# Reading an antibody interface on isomaltosyltransferase

The surface this antibody Fv covers on *Sporosarcina globispora* isomaltosyltransferase (CtsY) is mostly loops, with a few strand residues among them. It presents amides, acidic side chains, exposed backbone and several aromatic rings.

Target sequence: VEYEAEFGVQSGVSTNTNHAGYTGTGFVDGFETLGDNVAFDVSVKAAGTYTMKVRYSSGAGNGSRAIYVNNTKVTDLALPQTTSWDTWGTATFSVSLSTGLNTVKVSYDGTSSLGINFDNIAIV

Starting Fv: VH: QVQLQESGPGLVKPSETLSLTCTVSGFSITSYYVHWVRQAPGKGLEWLGVIWTSGRTDYNTPFTSRLTISVDTSKNQFSLKLSSVTAADTAVYYCAREWYGYSYGPFDYWGQGTLVTVSS VL: EIVLTQSPDFQSVTPKEKVTITCRASQSIGSNIHWYQQKPDQSPKLLIKRASQSISGIPSRFSGSGSGTDFTLTINSLEAEDAATYYCHQSYNWPLTFGQGTKLEIK

Folding the sequences together gives this model.
Amino acid sequence: VEYEAEFGVQSGVSTNTNHAGYTGTGFVDGFETLGDNVAFDVSVKAAGTYTMKVRYSSGAGNGSRAIYVNNTKVTDLALPQTTSWDTWGTATFSVSLSTGLNTVKVSYDGTSSLGINFDNIAIV
Amino acid sequence: QVQLQESGPGLVKPSETLSLTCTVSGFSITSYYVHWVRQAPGKGLEWLGVIWTSGRTDYNTPFTSRLTISVDTSKNQFSLKLSSVTAADTAVYYCAREWYGYSYGPFDYWGQGTLVTVSS
Amino acid sequence: EIVLTQSPDFQSVTPKEKVTITCRASQSIGSNIHWYQQKPDQSPKLLIKRASQSISGIPSRFSGSGSGTDFTLTINSLEAEDAATYYCHQSYNWPLTFGQGTKLEIK
């Protein structure tokens, strides 16, 4: 299931379209201040380990974002440099989710780096 | 306190290479992108290019064969070299910092600018 | 290349008047426009980002509006210190471009 960043709950960030190759109607940029994030309501039928995929662009260098599940930080996800701002990568990691509703955040916190363009997440 | 300061020779002969430095302080050069912009006397602003934190560069099309932008992180310095100059390259040259968190975005801090005159 | 056309090129204005400067883009750029003030012999200074977003330390008399192709910088009650040249700047697409400038003088 894919969740478009521009349709997530945005805090301190905004939707833009000034680079090609995004899915949906845009992507999110403006991660400039600690705590800036996009949140998603992710519902699963069974507690367990899921694969989370983050589609992003990081044309300036190697970036990173913190991932929170239910207000607990679960990783600092590396977002390796893409060859340009019009090139999109996918970062993948395993995430533990509880039965029912989970709040998943892609966040800029004290261990995060660089501006990145955030397109979507997928839970599989 | 964020500061950017351009420096270099004010006079360059035609066909030679224009070489400038931008010394910065008050911010991490591994986190921000620095652009170069020039302004011919009495004219508007012309974007030249950018160096990203990885060292990758993007140059405005007319300059791709003549322009080199680089960084020396140990000195907090960015450099601009423009080869094969002509009188058309006479301008005030600025370095400018892009607003954090965007690509492409506005420029929040500018150096004072340095005038380079191309004359024999 | 995205061309930004400002209007007017020049305007002589009286203090306390409302001043409007326009910037028209040759294609739709969303809100990816920024405004700068440049006083004589000084570097540009950012006034407004992303069409309408305010900048800390910039007087509230400066505001911006518009989206798509037509953008406006407004100075609500002009002060003598506002005599300067104003530029719009697009960050939508490569290469980055500026408008030709609008010069304001005080009568």
């Amino acid at each position: 299931v894919e969740y478009e960043a521009e349709f997530g709950v945005q805090s301190g960030v905004s939707t833009n379209t000034n680079h090609a190759g995004y899915t949906g109607t845009g992507f999110v940029d403006g991660f400039e201040t600690l705590g800036d994030n996009v949140a998603f309501d992710v519902s699963v039928k069974a507690a367990g380990t899921y694969t989370m995929k983050v589609r992003y662009s990081s044309g300036a260098g190697n970036g990173s974002r913190a991932i929170y599940v239910n207000n607990t930080k679960v990783t600092d996800l590396a977002l390796p440099q893409t060859t340009s701002w019009d090139t999109w990568g996918t970062a993948t990691f395993s995430v533990s989710l509880s039965t029912g509703l989970n709040t998943v955040k892609v966040s800029y916190d004290g261990t995060s780096s660089l501006g990145i363009n955030f397109d979507n997440i997928a839970i599989v | 306190q964020v500061q950017l300061q351009e420096s270099g020779p004010g006079l360059v002969k035609p066909s030679e290479t224009l070489s400038l430095t931008c010394t910065v302080s008050g911010f991490s050069i591994t986190s921000y992108y620095v652009h170069w912009v020039r302004q011919a006397p009495g004219k508007g602003l012309e974007w030249l290019g950018v160096i990203w934190t990885s060292g990758r560069t993007d140059y405005n099309t007319p300059f791709t064969s003549r322009l080199t932008i680089s960084v020396d992180t140990s000195k907090n310095q960015f450099s601009l070299k423009l080869s094969s100059v002509t009188a058309a390259d006479t301008a005030v040259y600025y370095c400018a910092r892009e607003w954090y968190g965007y690509s492409y975005g506005p420029f929040d801090y500018w150096g004072q600018g340095t005038l380079v005159t191309v004359s024999s | 290349e995205i061309v930004l056309t400002q209007s007017p090129d020049f305007q002589s204005v009286t203090p306390k008047e409302k001043v409007t400067i326009t910037c028209r883009a040759s294609q739709s750029i969303g809100s990816n426009i920024h405004w700068y003030q440049q006083k004589p012999d000084q570097s540009p200074k950012l006034l407004i980002k992303r069409a309408s977003q305010s900048i800390s330390g910039i007087p509230s008399r400066f505001s911006g509006s518009g989206s798509g192709t037509d953008f406006t910088l407004t100075i609500n009650s002009l002060e003598a210190e506002d005599a300067a040249t104003y530029y719009c700047h697009q960050s939508y697409n490569w290469p980055l471009t500026f408008g030709q400038g609008t010069k304001l003088e005080i009568k």

Numbering runs sequentially along each chain, without an antibody numbering scheme. All structures and binding effects here are computed, so read them as predictions rather than measurements.

Initially, heavy-chain CDR-H3 lays tyrosines against target His19, Glu32 and Tyr108, while CDR-H2 meets target Ala60, Gln81 and Trp85. The light chain reaches target Asn16, Asn18 and Asp29. Each variant is built on and compared with the reference, the best design so far.

## Heavy-chain p.Ser54Thr and light-chain p.Asn93Lys

The predicted verdict on this pair is destabilizing for binding. Heavy-chain Ser54 hydrogen-bonds to target Gln81 and the Ala60 backbone. Threonine keeps Gln81 but loses Ala60, perhaps because its extra methyl group shifts the loop. Light-chain residue 93 has no steady contact before or after. The reference stays.

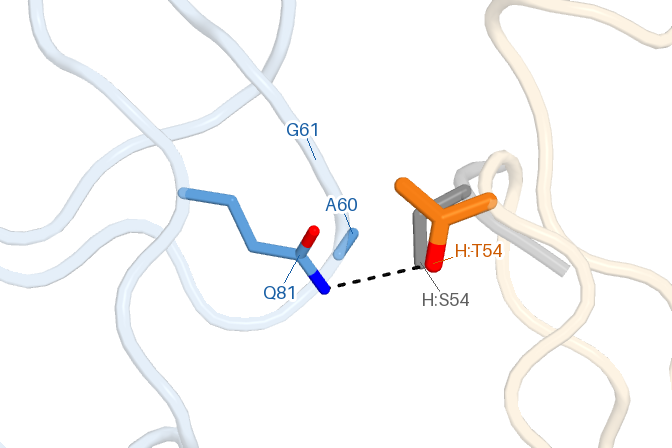
Heavy-chain p.Ser54Thr, with the old side chain gray, the new one orange, and target Ala60, Gly61 and Gln81 blue. In every panel, a dashed line is a polar contact in that particular model; the description keeps to bonds found in a majority of the models.

## Heavy-chain p.Thr30Tyr and light-chain p.Asn93Lys

Think of these substitutions as a large downgrade to predicted binding. Heavy-chain Thr30 only grazes target Leu114, and light-chain Asn93 has no steady partner. The variant cannot be placed reliably on the target, so contacts cannot explain the loss. Neither substitution is kept.

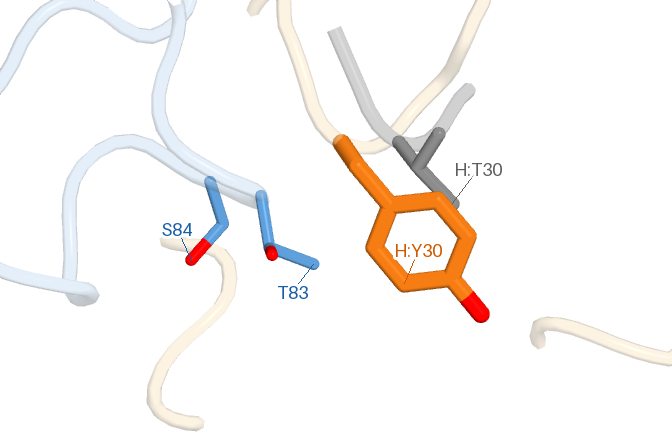
Heavy-chain p.Thr30Tyr with target Thr83 and Ser84, the old binder superimposed on the new pose.

## Light-chain p.Asn32Asp, p.Ile33Leu and p.Asn93Lys

Computed affinity for this trio declines from the reference. Light-chain Asp32 preserves asparagine's hydrogen bond to target Asn16, and the other two positions remain without steady partners, leaving the decline unexplained. All three are dropped. Light-chain Lys93 is common to every loss so far, but has not been tested alone.

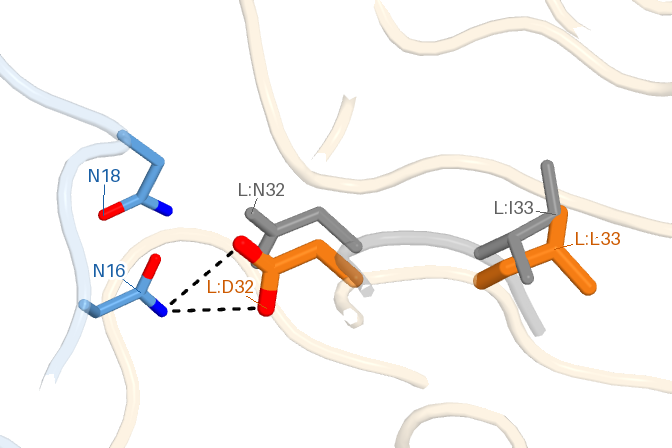
Light-chain p.Asn32Asp and p.Ile33Leu with target Asn16 and Asn18.

## Heavy-chain p.Arg56Gln and light-chain p.Trp94Arg

With this pair in place, the Fv is predicted to bind better. Heavy-chain residue 56 trades a hydrogen bond to the target Gly59 backbone for one to target Gln81. Light-chain Trp94 has no steady contact, whereas arginine forms a salt bridge with target Asp86. Light-chain Asn32 also settles against target Asn18. Charge pairing is a plausible contributor, though either substitution could carry the gain. Both enter the reference.

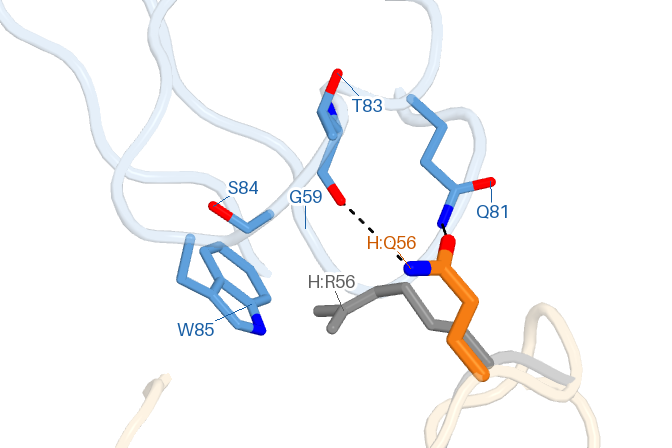
Heavy-chain p.Arg56Gln with target Gly59, Gln81, Thr83, Ser84 and Trp85.

## Heavy-chain p.Gln56Arg and light-chain p.Asn32Asp

Modelled binding strength for this variant is lower than for the reference. Heavy-chain Arg56 returns from target Gln81 to the Gly59 backbone, while light-chain Asp32 retains target Asn16 and Asn18. Other contacts shift both ways. The result is consistent with glutamine suiting heavy-chain position 56, without isolating it. The reference stands.

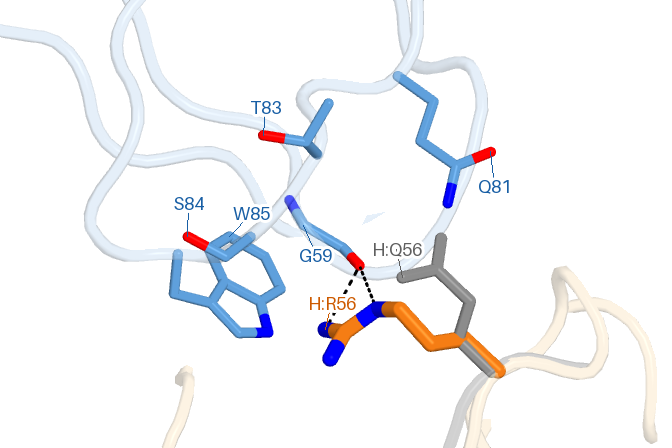
Heavy-chain p.Gln56Arg with target Gly59, Gln81, Thr83, Ser84 and Trp85.

## Heavy-chain p.Ser54Thr and light-chain p.Asn93Arg

For this pair, predicted binding moves downward. Heavy-chain Thr54 leaves target Ala60 and Gln81 for Thr83, and its neighbors Trp52, Thr53 and Gln56 also lose contacts. Light-chain Arg93 newly reaches target Thr17 and Asn18, apparently without offsetting the CDR-H2 rearrangement. Neither is retained.

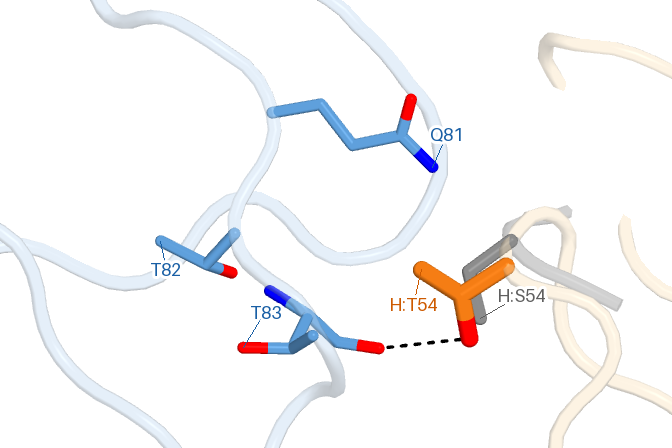
Heavy-chain p.Ser54Thr with target Gln81, Thr82 and Thr83, the old binder superimposed on the new pose.

## Light-chain p.Ile33Leu and p.Asn93Ser

The computed verdict here is roughly neutral for binding. Neither position steadily touches the target before or after, and each keeps its hydrophobic or polar character. The reference is unchanged.

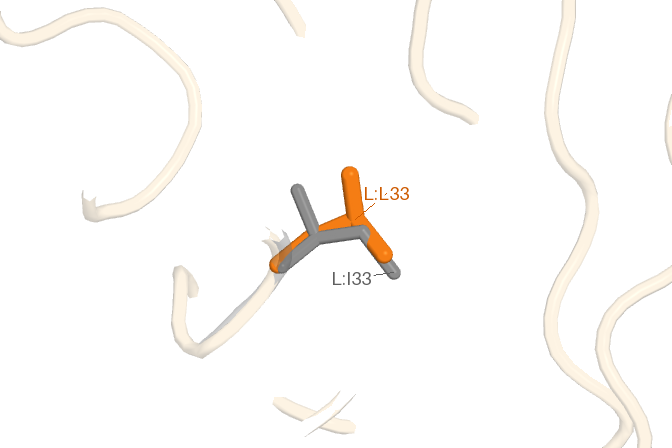
Light-chain p.Ile33Leu, with no target residue near enough to draw.

## Heavy-chain p.Ser54Thr and light-chain p.Asn32Asp

Think of this combination as a large downgrade to expected binding. Heavy-chain Thr54 keeps target Gln81 and packs against Gly61, but preserves only part of serine's hydrogen bonding to Ala60. Light-chain Asp32 holds target Asn16 but stops packing against Asn18, which also loses its bond to the heavy-chain Tyr104 backbone. Small disturbances in separate patches may add up. Both substitutions are discarded.

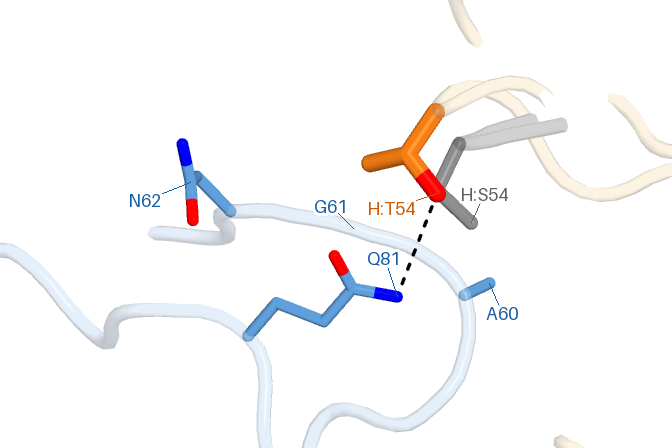
Heavy-chain p.Ser54Thr with target Ala60, Gly61, Asn62 and Gln81.

## Heavy-chain p.Ser54Thr and p.Glu98Gln, and light-chain p.Asn93Arg

Predicted affinity for this trio improves slightly on the reference. Heavy-chain Thr54 keeps target Gln81 and loses Ala60, while light-chain Arg93 gains a hydrogen bond to the target Asn18 backbone.

Only heavy-chain p.Glu98Gln separates this variant from the earlier pair that fared worse, so it appears helpful in this background. Neither glutamate nor glutamine makes a steady target contact there, but removing a negative charge might ease the approach to an acidic surface. All three carry forward.

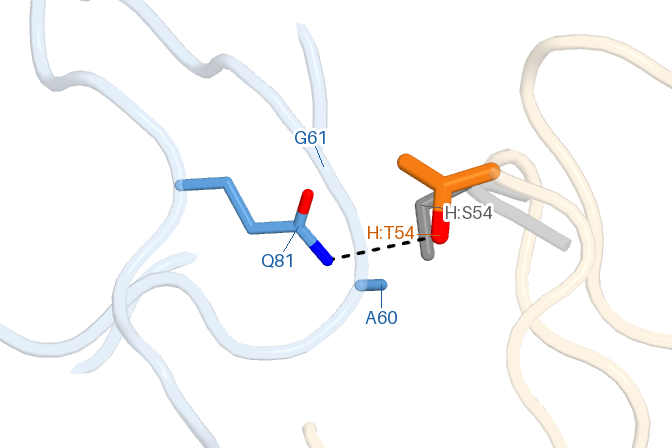
Heavy-chain p.Ser54Thr with target Ala60, Gly61 and Gln81.

## Light-chain p.Asn32Asp

With this substitution alone, the Fv is expected to bind about the same. The hydrogen bond to target Asn16 survives, plausibly because both amide and carboxylate can accept one. A backbone bond to target Asn18 passes from light-chain Ser91 to Tyr92. The reference keeps asparagine.

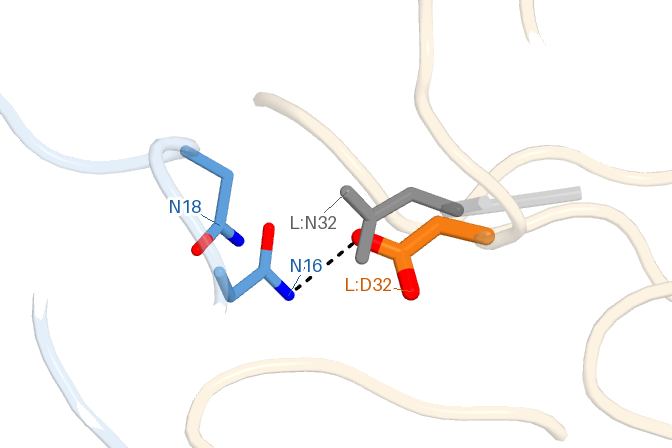
Light-chain p.Asn32Asp with target Asn16 and Asn18.

## Light-chain p.Asn32Asp and p.Ile33Leu

Modelled binding strength for this variant seems level with the reference. Target Asn16 stays bonded and Asn18 switches partners as before, while light-chain Tyr92 loses a bond to the target Thr17 backbone. Leucine adds no steady contact, and neither substitution is adopted.

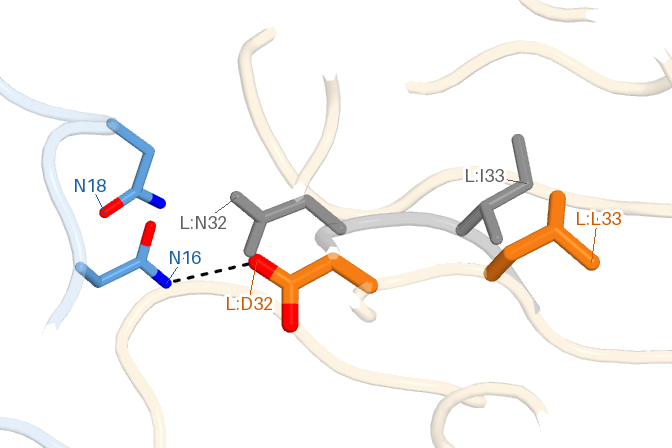
Light-chain p.Asn32Asp and p.Ile33Leu with target Asn16 and Asn18.

## Heavy-chain p.Thr54Ser and light-chain p.Asn32Glu

For this pair, predicted binding moves upward. Heavy-chain Ser54 recovers the backbone-to-backbone bond with target Ala60 and keeps Gln81. Light-chain Glu32 still bonds to target Asn16 but brings its negative charge near target Asp29, and light-chain Lys49 loses a salt bridge to target Glu32. The restored backbone pairing may outweigh these costs, although the two substitutions' effects cannot be separated. This becomes the reference.

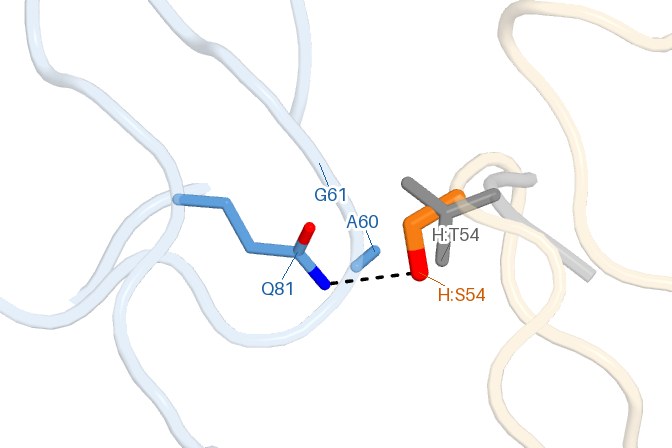
Heavy-chain p.Thr54Ser with target Ala60, Gly61 and Gln81.

## Heavy-chain p.Ser31Met and p.Gln56Thr, and light-chain p.Tyr92Phe

The predicted verdict on this trio is strongly destabilizing for binding. Heavy-chain residue 31 merely brushes target Tyr108 instead of Leu114. The shorter heavy-chain Thr56 keeps target Gln81 but misses the Thr83 backbone. Light-chain Phe92, lacking tyrosine's hydroxyl, retains target Asn18 but loses Thr17. Heavy-chain Thr53 and Trp99 also shed hydrogen bonds. Lost polar contacts probably matter, though no single substitution can be blamed. None is kept.

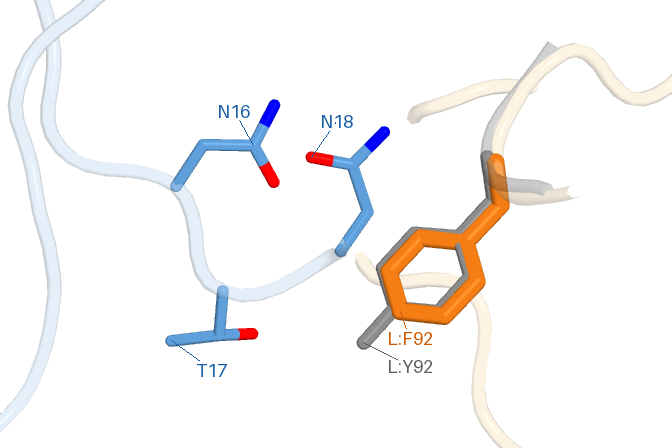
Light-chain p.Tyr92Phe with target Asn16, Thr17 and Asn18.

## Heavy-chain p.Thr30Val

Think of this substitution as about neutral for computed binding. Valine resembles threonine in shape and likewise only skims target Leu114. Contacts elsewhere come and go with little apparent net effect, and the reference keeps threonine.

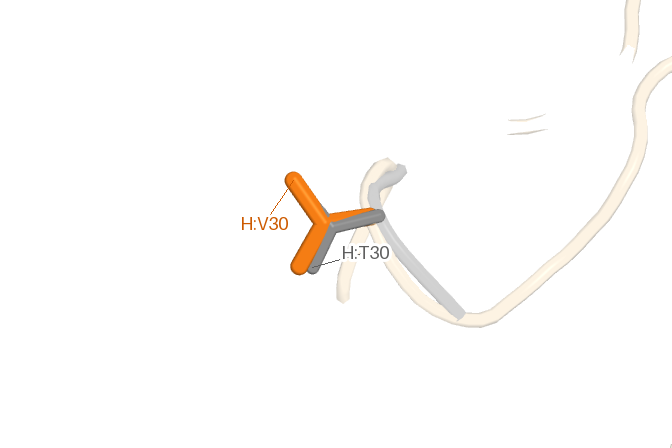
Heavy-chain p.Thr30Val, with no target residue near enough to draw.

## The resulting design

The best design overall carries heavy-chain p.Arg56Gln and p.Glu98Gln with light-chain p.Asn32Glu, p.Asn93Arg and p.Trp94Arg. It is predicted to bind far better than the starting Fv, with a confidently modelled interface.

Final Fv: VH: QVQLQESGPGLVKPSETLSLTCTVSGFSITSYYVHWVRQAPGKGLEWLGVIWTSGQTDYNTPFTSRLTISVDTSKNQFSLKLSSVTAADTAVYYCARQWYGYSYGPFDYWGQGTLVTVSS VL: EIVLTQSPDFQSVTPKEKVTITCRASQSIGSEIHWYQQKPDQSPKLLIKRASQSISGIPSRFSGSGSGTDFTLTINSLEAEDAATYYCHQSYRRPLTFGQGTKLEIK

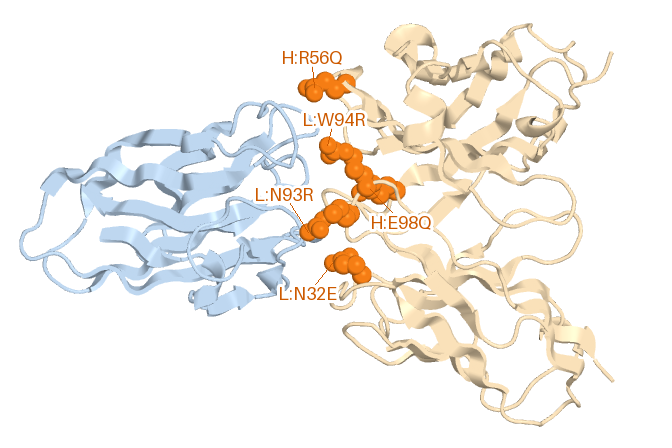
The final complex, with the target pale blue, the binder pale orange and side chains that differ from the start as orange spheres.

## What this target wants

The predictions favor an aromatic core surrounded by well-placed hydrogen bonds. Heavy-chain Trp99, Tyr100 and Tyr102 gather around target Glu32, heavy-chain Tyr104 covers target His19, and heavy-chain Tyr33 and Trp52 rest on target Ala60. These positions are never varied, so their importance is inferred from contacts.

Around them, the favored combination has a small serine at heavy-chain 54 for target Ala60 and Gln81, a long neutral amide at heavy-chain 56 for target Gln81 and Thr83, a hydrogen-bond acceptor at light-chain 32 for target Asn16, and tyrosine at light-chain 92 for target Thr17. Neutral glutamine at heavy-chain 98 seems to help indirectly. Arginines at light-chain 93 and 94 accompany predicted gains, although neither shows a steady contact in the final model.

The predictions argue for caution with bulky residues at heavy-chain 30 and 31, threonine at heavy-chain 54 or 56, phenylalanine at light-chain 92 and lysine at light-chain 93. Each of these warnings rests on variants with several substitutions.